Engineer: A leucine flanked by glycine and phenylalanine marks a loop on our target, a nucleotidyltransferase family protein from Paenibacillus.

The target sequence is MEIKDLVRITVELKESGISYALGGSGLLHALGLVEQVNDWDLLVECPKEKLLKVIQGYSWQEQPSGDGLFASEYRIQVVPLSIDFIGYFALRSIKGIVRLPLEKGVGEGKGNRDGHSGSWHGIPLSAPETWYVAYTMMGRESKAELLYNYLKHTNRNEELIRKLVRNEMMEESIKENLLQLLA

The starting minibinder, 93 residues long, is LLKDEEDKEEFKRLYRRLRSLVRRLMRGEGDKEALAVEIFKYAPKLASLVSKHSREHTKVLDRMIIHVQKKDYEGLRAAFEELRALAHEAFGV

Co-folded model of the target and the binder:
């Protein structure tokens, strides 16, 4: 996996004023939880056309979103770089659509240490709490468990946990598991 | 990349579980709401496995997810029949 290309494109995002964070398996790798990353998931919050202008020099394609489990506003893949952009991240639960806001790792401890929840190679990391929820909702139990165990033994973003638990569209079992992290 | 006998066996296990849940829902057996929750639990797991093989084939599972959420059980049945045809052709189940 070419980190140089990931860093380059994230600099372009920052220079364009686009909010972004590394999620998915890239987040797991940055936290030391997995050794291999097949693709980079970048959460972004901007109008699709703004992202497309930044990446117009790359070969990209749009993936389906909104008509199934994935309820994000858009998904754009930059194939040569194995980068998946997820615009306004959201997943469907049986209760409705769960919006997963772009939050960076641990609240007050953010970036104090060598960026376990802050940044990695200058790239902001998405919150492990958010991705625990996301992987659970996607049925990716092994990855969800890695993050849950990580959260049991590190600083947690308690404010984010409470925000997630208050989401009326989130399934009760997920809320219960998140609340156990506060105990 | 799509390999391997472990993924095929896992697909068959999850598919058979999902099939049982859908059939019970259609027959009116048990608690309809509890069955819907279980279907919504297993459909994403299957979609995760299918996406390793073909993202095109995940579309039927996404339709099932929408139908269950909307309590459209006739739509669920129709989408499940498509899934059954795909599973039979791909894996002999």
């Amino acid at each position: 996996m070419e980190i140089k290309d990931l860093v380059r494109i994230t600099v372009e995002l920052k220079e364009s004023g686009i909010s972004y964070a590394l999620g998915g398996s890239g987040l797991l790798h940055a936290l030391g939880l997995v050794e291999q990353v097949n693709d980079w998931d970048l959460l972004v919050e901007c109008p699709k056309e703004k992202l497309l202008k930044v990446i117009q020099g790359y070969s990209w394609q749009e993936q389906p979103s909104g008509d199934g489990l994935f309820a994000s506003e858009y998904r754009i893949q930059v194939v040569p770089l194995s980068i998946d952009f997820i615009g306004y991240f959201a997943l469907r639960s049986i209760k409705g659509i769960v919006r997963l806001p772009l939050e960076k790792g641990v609240g007050e401890g953010k970036g104090n240490r060598d960026g376990h929840s802050g940044s990695w190679h200058g790239i902001p990391l998405s919150a492990p709490e958010t991705w625990y929820v996301a992987y659970t909702m996607m049925g990716r139990e092994s990855k969800a468990e890695l993050l849950y165990n990580y959260l049991k033994h590190t600083n947690r973003n308690e404010e984010l946990i409470r925000k997630l638990v208050r989401n009326e569209m989130m399934e009760e079992s997920i809320k219960e598991n998140l609340l156990q992290l506060l105990a | 990349l799509l390999k391997d006998e472990e993924d095929k066996e896992e697909f068959k296990r999850l598919y058979r579980r999902l099939r049982s849940l859908v059939r019970r829902l259609m027959r009116g057996e048990g608690d309809k709401e509890a069955l819907a929750v279980e279907i919504f639990k297993y459909a994403p797991k299957l979609a995760s496995l299918v996406s390793k093989h073909s993202r095109e084939h995940t579309k039927v599972l996404d339709r099932m997810i929408i139908h269950v959420q909307k309590k459209d059980y006739e739509g669920l049945r129709a989408a499940f029949e498509e899934l059954r045809a795909l599973a039979h052709e791909a894996f002999g189940v």

Analyst: Every structure and binding outcome here is computed, not measured. The binder presents its second and third helices to that Leu69 loop and to target residues 92–94 and 138–141. Each round mutates the incumbent, the best binder so far.

Engineer: Should p.Ser48Leu+p.Val68Leu go into affinity maturation?

Analyst: Yes; the pair is predicted to boost binding and becomes the incumbent. On helix 2, Ser48's hydrogen bond to target Arg140 gives way to leucine packing against target Leu69, Phe70 and Met138. Position 68 only grazes target Ile94 either way. Covering that greasy patch may explain the gain, though neither mutation is isolated.

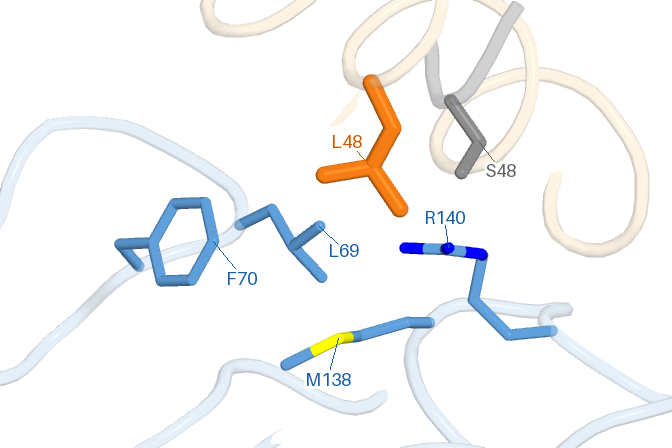
p.Ser48Leu, old side chain gray and new orange, with target Leu69, Phe70, Met138 and Arg140 in blue. Dashes in these pictures mark polar contacts in a single prediction; only those that persist from model to model count as bonds in the text.

Engineer: Is p.Leu48Ser+p.Arg55Ser a gain or a loss?

Analyst: A predicted loss. Ser48 gives up the hydrophobic packing without recovering its hydrogen bond, and Ser55, on helix 3, loses arginine's contact with target Pro64. New salt bridges from binder Lys52 to target Asp39 and Asp84 apparently cannot compensate.

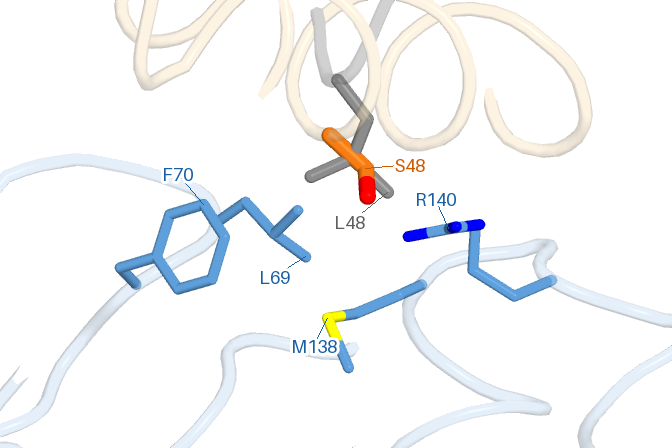
p.Leu48Ser beside target Leu69, Phe70, Met138 and Arg140.

Engineer: How does p.Val37Arg+p.Asp62Glu look?

Analyst: Poor; modelled binding deteriorates sharply. Arg37 reaches target Ile94, but Glu62 keeps only target Gly68, losing aspartate's contact with Asp67 and hydrogen bond to the Leu69 backbone. Binder Ile65 also leaves that leucine, so the longer acid may fit badly against the loop.

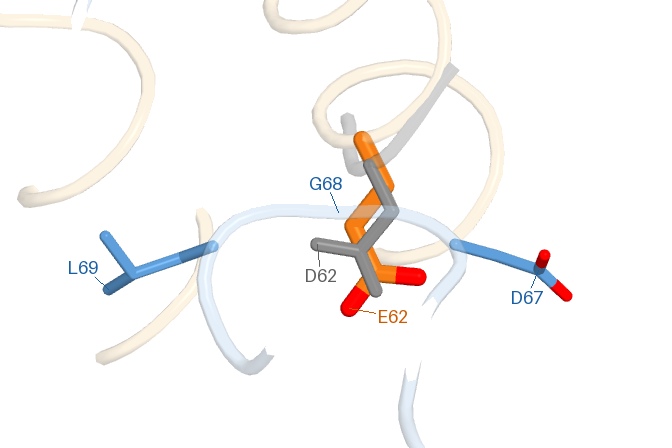
p.Asp62Glu beside target Asp67, Gly68 and Leu69.

Engineer: Does p.Pro44Gly+p.Arg55Thr+p.Gln69Leu strengthen or weaken the complex?

Analyst: It weakens the predicted complex greatly. Gly44 and Thr55 only brush target Leu69 and Pro64, where their predecessors packed. Leucine at binder position 69 still rests against target Arg92 but cannot hydrogen-bond to it as glutamine does. Any of these could matter.

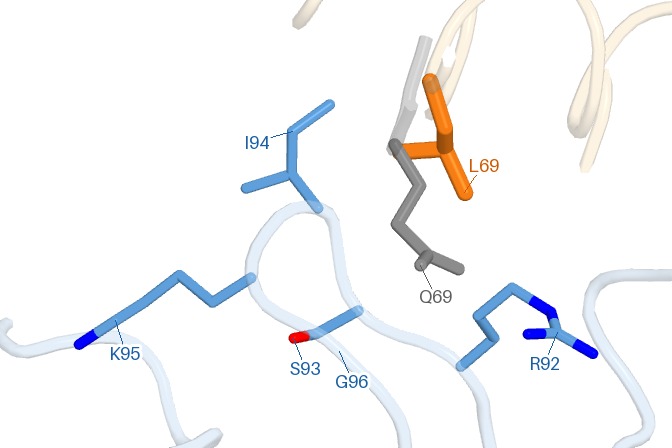
p.Gln69Leu with target Arg92, Ser93, Ile94 and Gly96.

Engineer: What happens to binding with p.Pro44Ser+p.Leu48Ser+p.Ile66Met?

Analyst: It is expected to rise, making this the incumbent. Ser44 still touches target Leu69 and probably suits a helix better than proline. This time Ser48 hydrogen-bonds to target Arg140, while Met66 keeps target Asp67 and Arg92 but releases Gly68. Binder Ser51 gains target Phe70, and the Lys52 salt bridges form. Serine's value at 48 seems to depend on its surroundings.

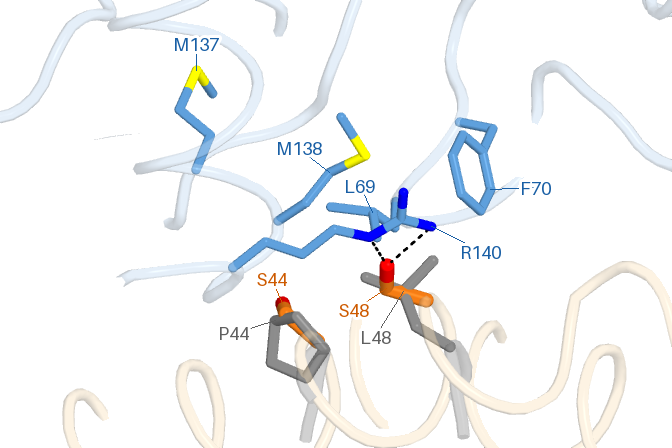
p.Leu48Ser and p.Pro44Ser with target Leu69, Phe70, Met138 and Arg140.

Engineer: Should p.Ala36Gly+p.Asp62Lys go forward?

Analyst: No; predicted binding drops steeply, and no reliable bound arrangement emerges. Lysine might crowd the target loop where Asp62 nestles. Ala36 hardly meets target Ile94, but glycine could loosen helix 2.

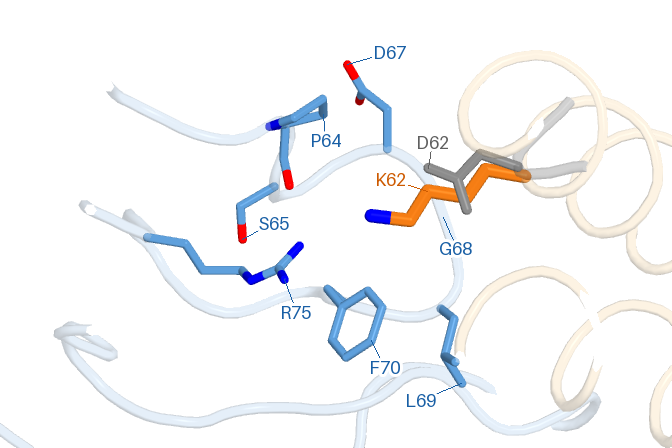
p.Asp62Lys, overlaid on the incumbent's pose, near target Asp67, Gly68, Leu69 and Arg75.

Engineer: Is p.Ser44Gly+p.Ile65Arg a gain or a loss?

Analyst: A large computed loss. Gly44 again all but loses target Leu69. Arg65 keeps that leucine and hydrogen-bonds to the target Arg92 backbone, but drops isoleucine's contact with Gly68. Binder Met66 loses its packing with Arg92 and Gln69 its hydrogen bond, so the new bond may come at their expense.

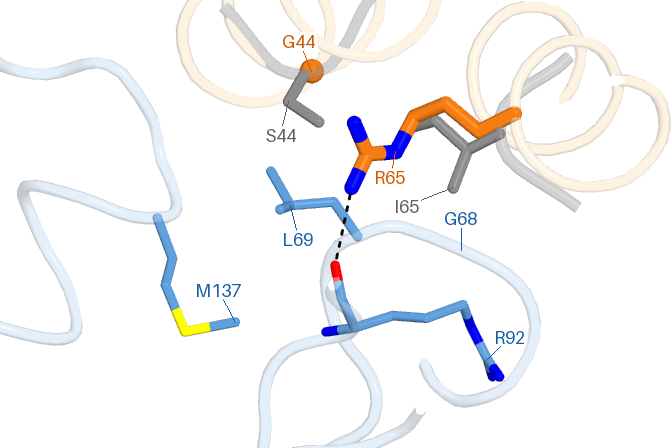
p.Ile65Arg and p.Ser44Gly with target Gly68, Leu69 and Arg92.

Engineer: How does p.Ala47Arg+p.Leu68Gln look?

Analyst: Very poor in the prediction, with no trustworthy placement of the binder. Ala47 sits against target Leu69, where a long, charged arginine plausibly has no room. Leu68 scarcely meets the target, though glutamine could disturb the binder's own packing.

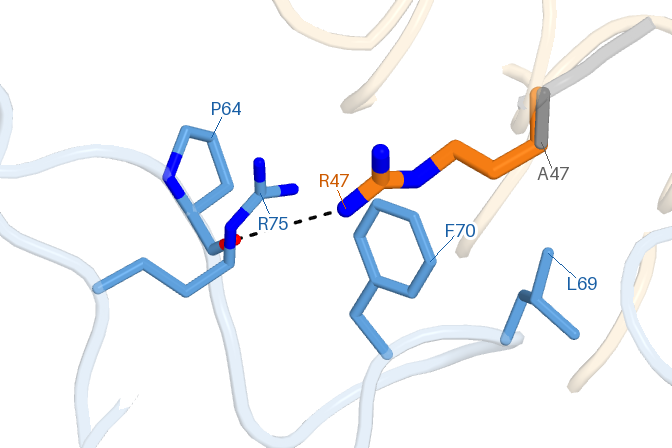
p.Ala47Arg near target Pro64, Leu69, Phe70 and Arg75.

Engineer: Does p.Phe40Leu+p.Arg55His+p.Asp62Ser strengthen or weaken the complex?

Analyst: It is predicted to weaken it severely. Phe40 spans target Arg92, Ser93 and Ile94, whereas the smaller leucine covers only Ile94. His55 trades a hydrogen bond to the target Glu62 backbone for one to Gln63, and Ser62 merely skims the Leu69 loop. The blame cannot be apportioned.

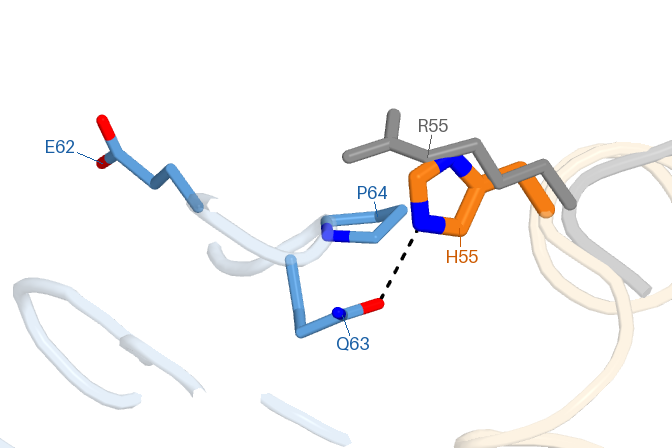
p.Arg55His with target Glu62, Gln63 and Pro64.

Engineer: What happens with p.Arg55Trp+p.Ile65Trp?

Analyst: Expected binding falls heavily, and the docking becomes uncertain. Two bulky rings may not fit where flexible Arg55 reaches the target Glu62 backbone and Ile65 lies against target Gly68 and Leu69.

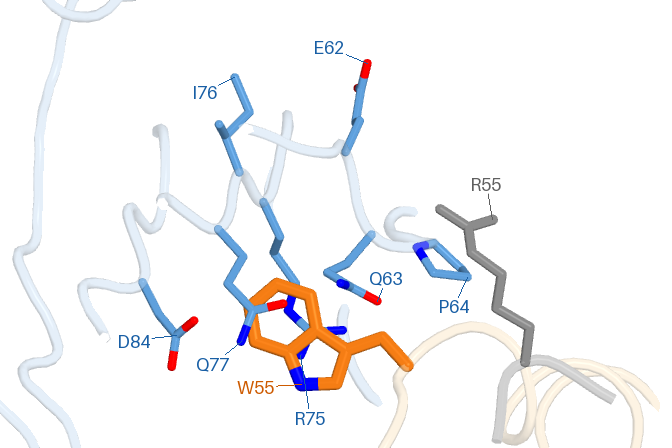
p.Arg55Trp, overlaid on the incumbent's pose, near target Glu62, Gln63, Pro64 and Arg75.

Engineer: Should p.Phe40Tyr+p.Ile65Asn go forward?

Analyst: No; it badly undermines predicted binding. Tyr40 adds hydrogen bonds to the target backbone at Arg92 and Ser93, but polar Asn65 abandons target Gly68 and Leu69, and binder Met66 loses its packing too. The lost hydrophobic cover may outweigh the new bonds.

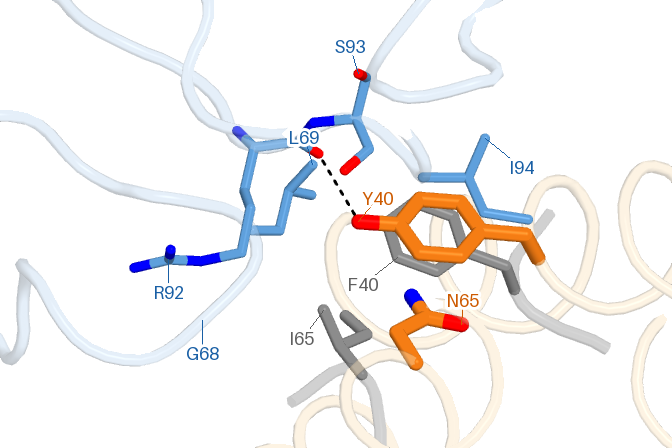
p.Phe40Tyr and p.Ile65Asn with target Gly68, Leu69, Arg92, Ser93 and Ile94.

Engineer: Is p.Val37Phe+p.Ile65Met+p.Met66Glu a gain or a loss?

Analyst: A major loss, as modelled. Phe37 meets target Glu171 instead of grazing Ile94, and Met65 holds target Leu69 but not Gly68. Glu66 loses methionine's contacts with target Asp67 and Arg92, perhaps repelled by the aspartate.

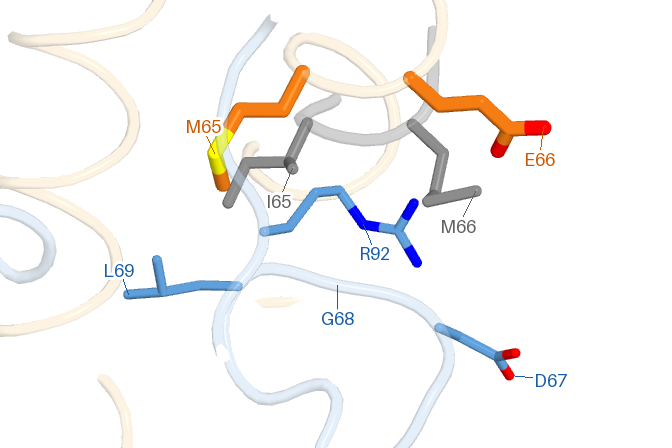
p.Ile65Met and p.Met66Glu with target Asp67, Gly68, Leu69 and Arg92.

Engineer: How does p.Ser20Glu+p.Asp31Ser look?

Analyst: Unremarkable; predicted binding is about unchanged, and the incumbent stays. Position 20, on helix 1, and position 31, in a loop, make no lasting target contact before or after.

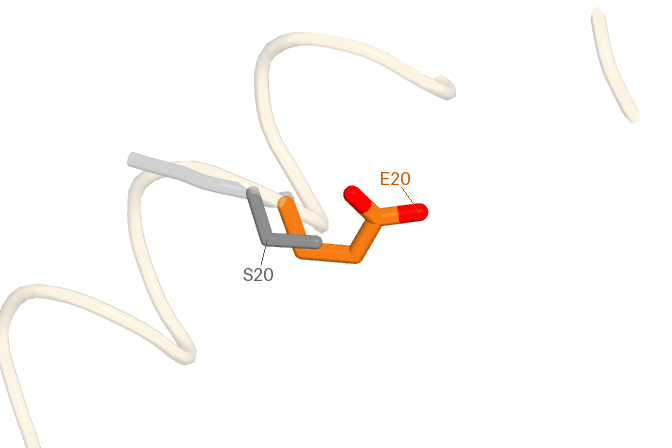
p.Ser20Glu, with no target residue close enough to draw.

Engineer: Does p.Asp4Tyr+p.Asp62Gly strengthen or weaken the complex?

Analyst: It strengthens the modelled complex and becomes the incumbent. Position 4 stays off the target, and Gly62 surrenders the hydrogen bond to the target Leu69 backbone. Yet binder Val37 gains target Ile94, Thr58 gains Pro64, and Lys45 bonds to the Gly139 backbone. Removing an acidic side chain beside target Asp67 might let the binder settle better. That is tentative: serine here accompanied a loss, and Tyr4 may contribute.

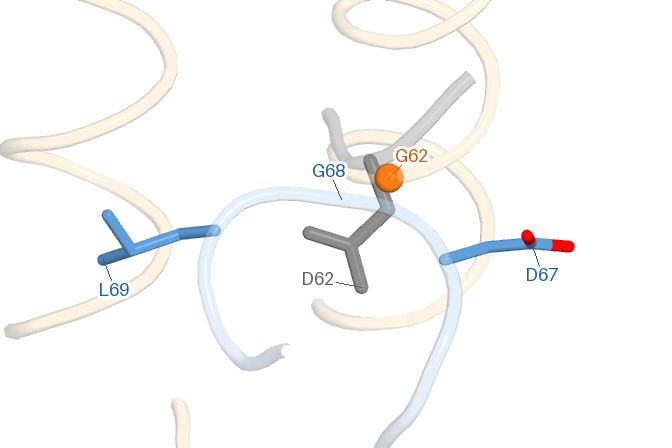
p.Asp62Gly beside target Asp67, Gly68 and Leu69.

Engineer: What happens with p.Ser51Gln+p.Lys52Ile?

Analyst: Computed binding goes far down. Gln51 preserves contact with target Phe70 and a hydrogen bond to Arg75. Ile52, in the loop after helix 2, touches target Gln63 but forfeits lysine's salt bridges to Asp39, Asp41 and Asp84. Leaving that acidic cluster unpaired is the likelier cause.

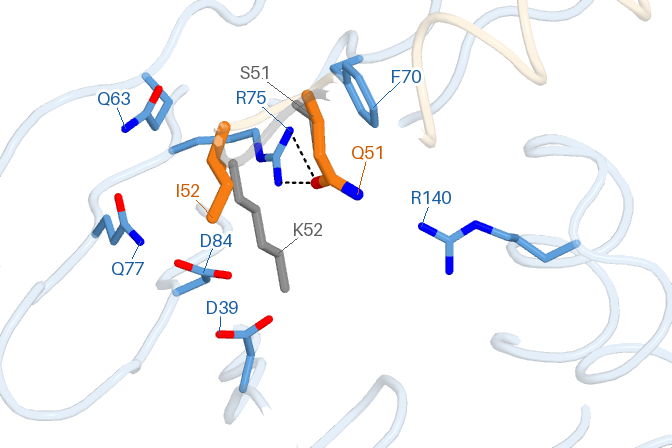
p.Lys52Ile and p.Ser51Gln with target Asp39, Gln63, Phe70, Arg75 and Asp84.

Engineer: Should p.Val60Ala+p.Leu68Val+p.Phe91Tyr go forward?

Analyst: Optional; predicted binding is essentially unaffected, so the incumbent stands. Positions 60 and 68, on helix 3, and 91, on helix 4, have no stable target contact in either version.

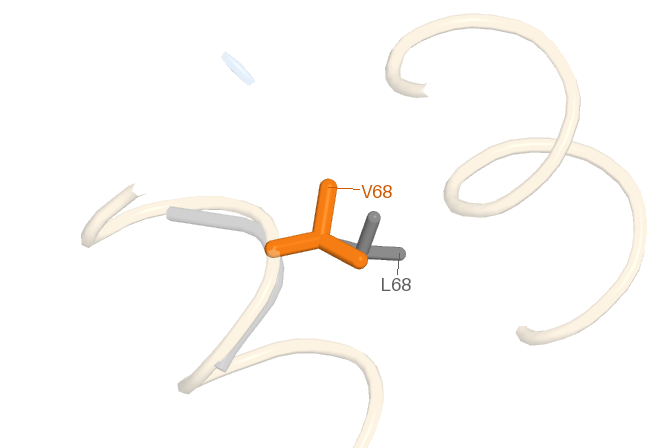
p.Leu68Val, with no target residue close enough to draw.

Engineer: Which design is best overall?

Analyst: The one carrying p.Asp4Tyr+p.Pro44Ser+p.Asp62Gly+p.Ile66Met+p.Val68Leu. It is predicted to bind far better than the start, with a confidently modelled interface.

Its sequence is LLKYEEDKEEFKRLYRRLRSLVRRLMRGEGDKEALAVEIFKYASKLASLVSKHSREHTKVLGRMIMHLQKKDYEGLRAAFEELRALAHEAFGV

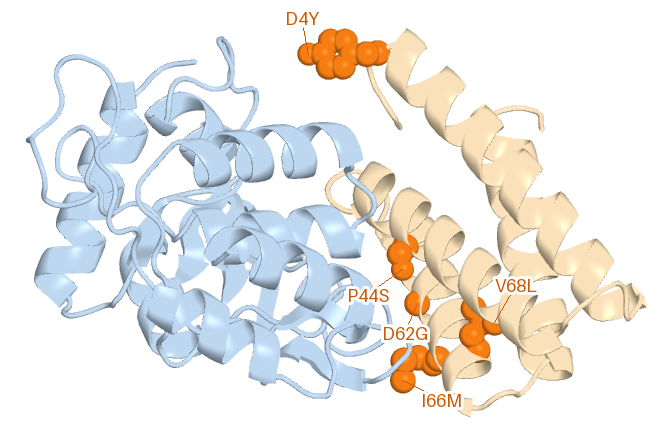
The final complex, target pale blue and binder pale orange, with side chains that differ from the start as orange spheres.

Engineer: What does this target want from a binder?

Analyst: With the caveat that mutations always come in groups, the predictions favor close packing around target Leu69: small Ser44 and Ala47, plus branched, hydrophobic Ile65. Glycine does well at binder position 62, although aspartate also works.

Along target residues 92–94, they favor aromatic Phe40, hydrophobic Val37 and Met66, and Gln69 for its hydrogen bonds. At the other polar contacts, they favor Lys52 facing the target's aspartate cluster, Lys45 pairing with target Glu141, and Arg55 reaching target Glu62 and Pro64. Position 48 can use serine for target Arg140 or leucine for the hydrophobic patch, depending on context.

They disfavor glycine at 44, arginine at 47, long charged residues at 62, glutamate at 66, and replacing Lys52, Arg55 or Ile65. Extra hydrogen bonds do not appear to rescue a design that loses its packing around the target's Leu69 loop.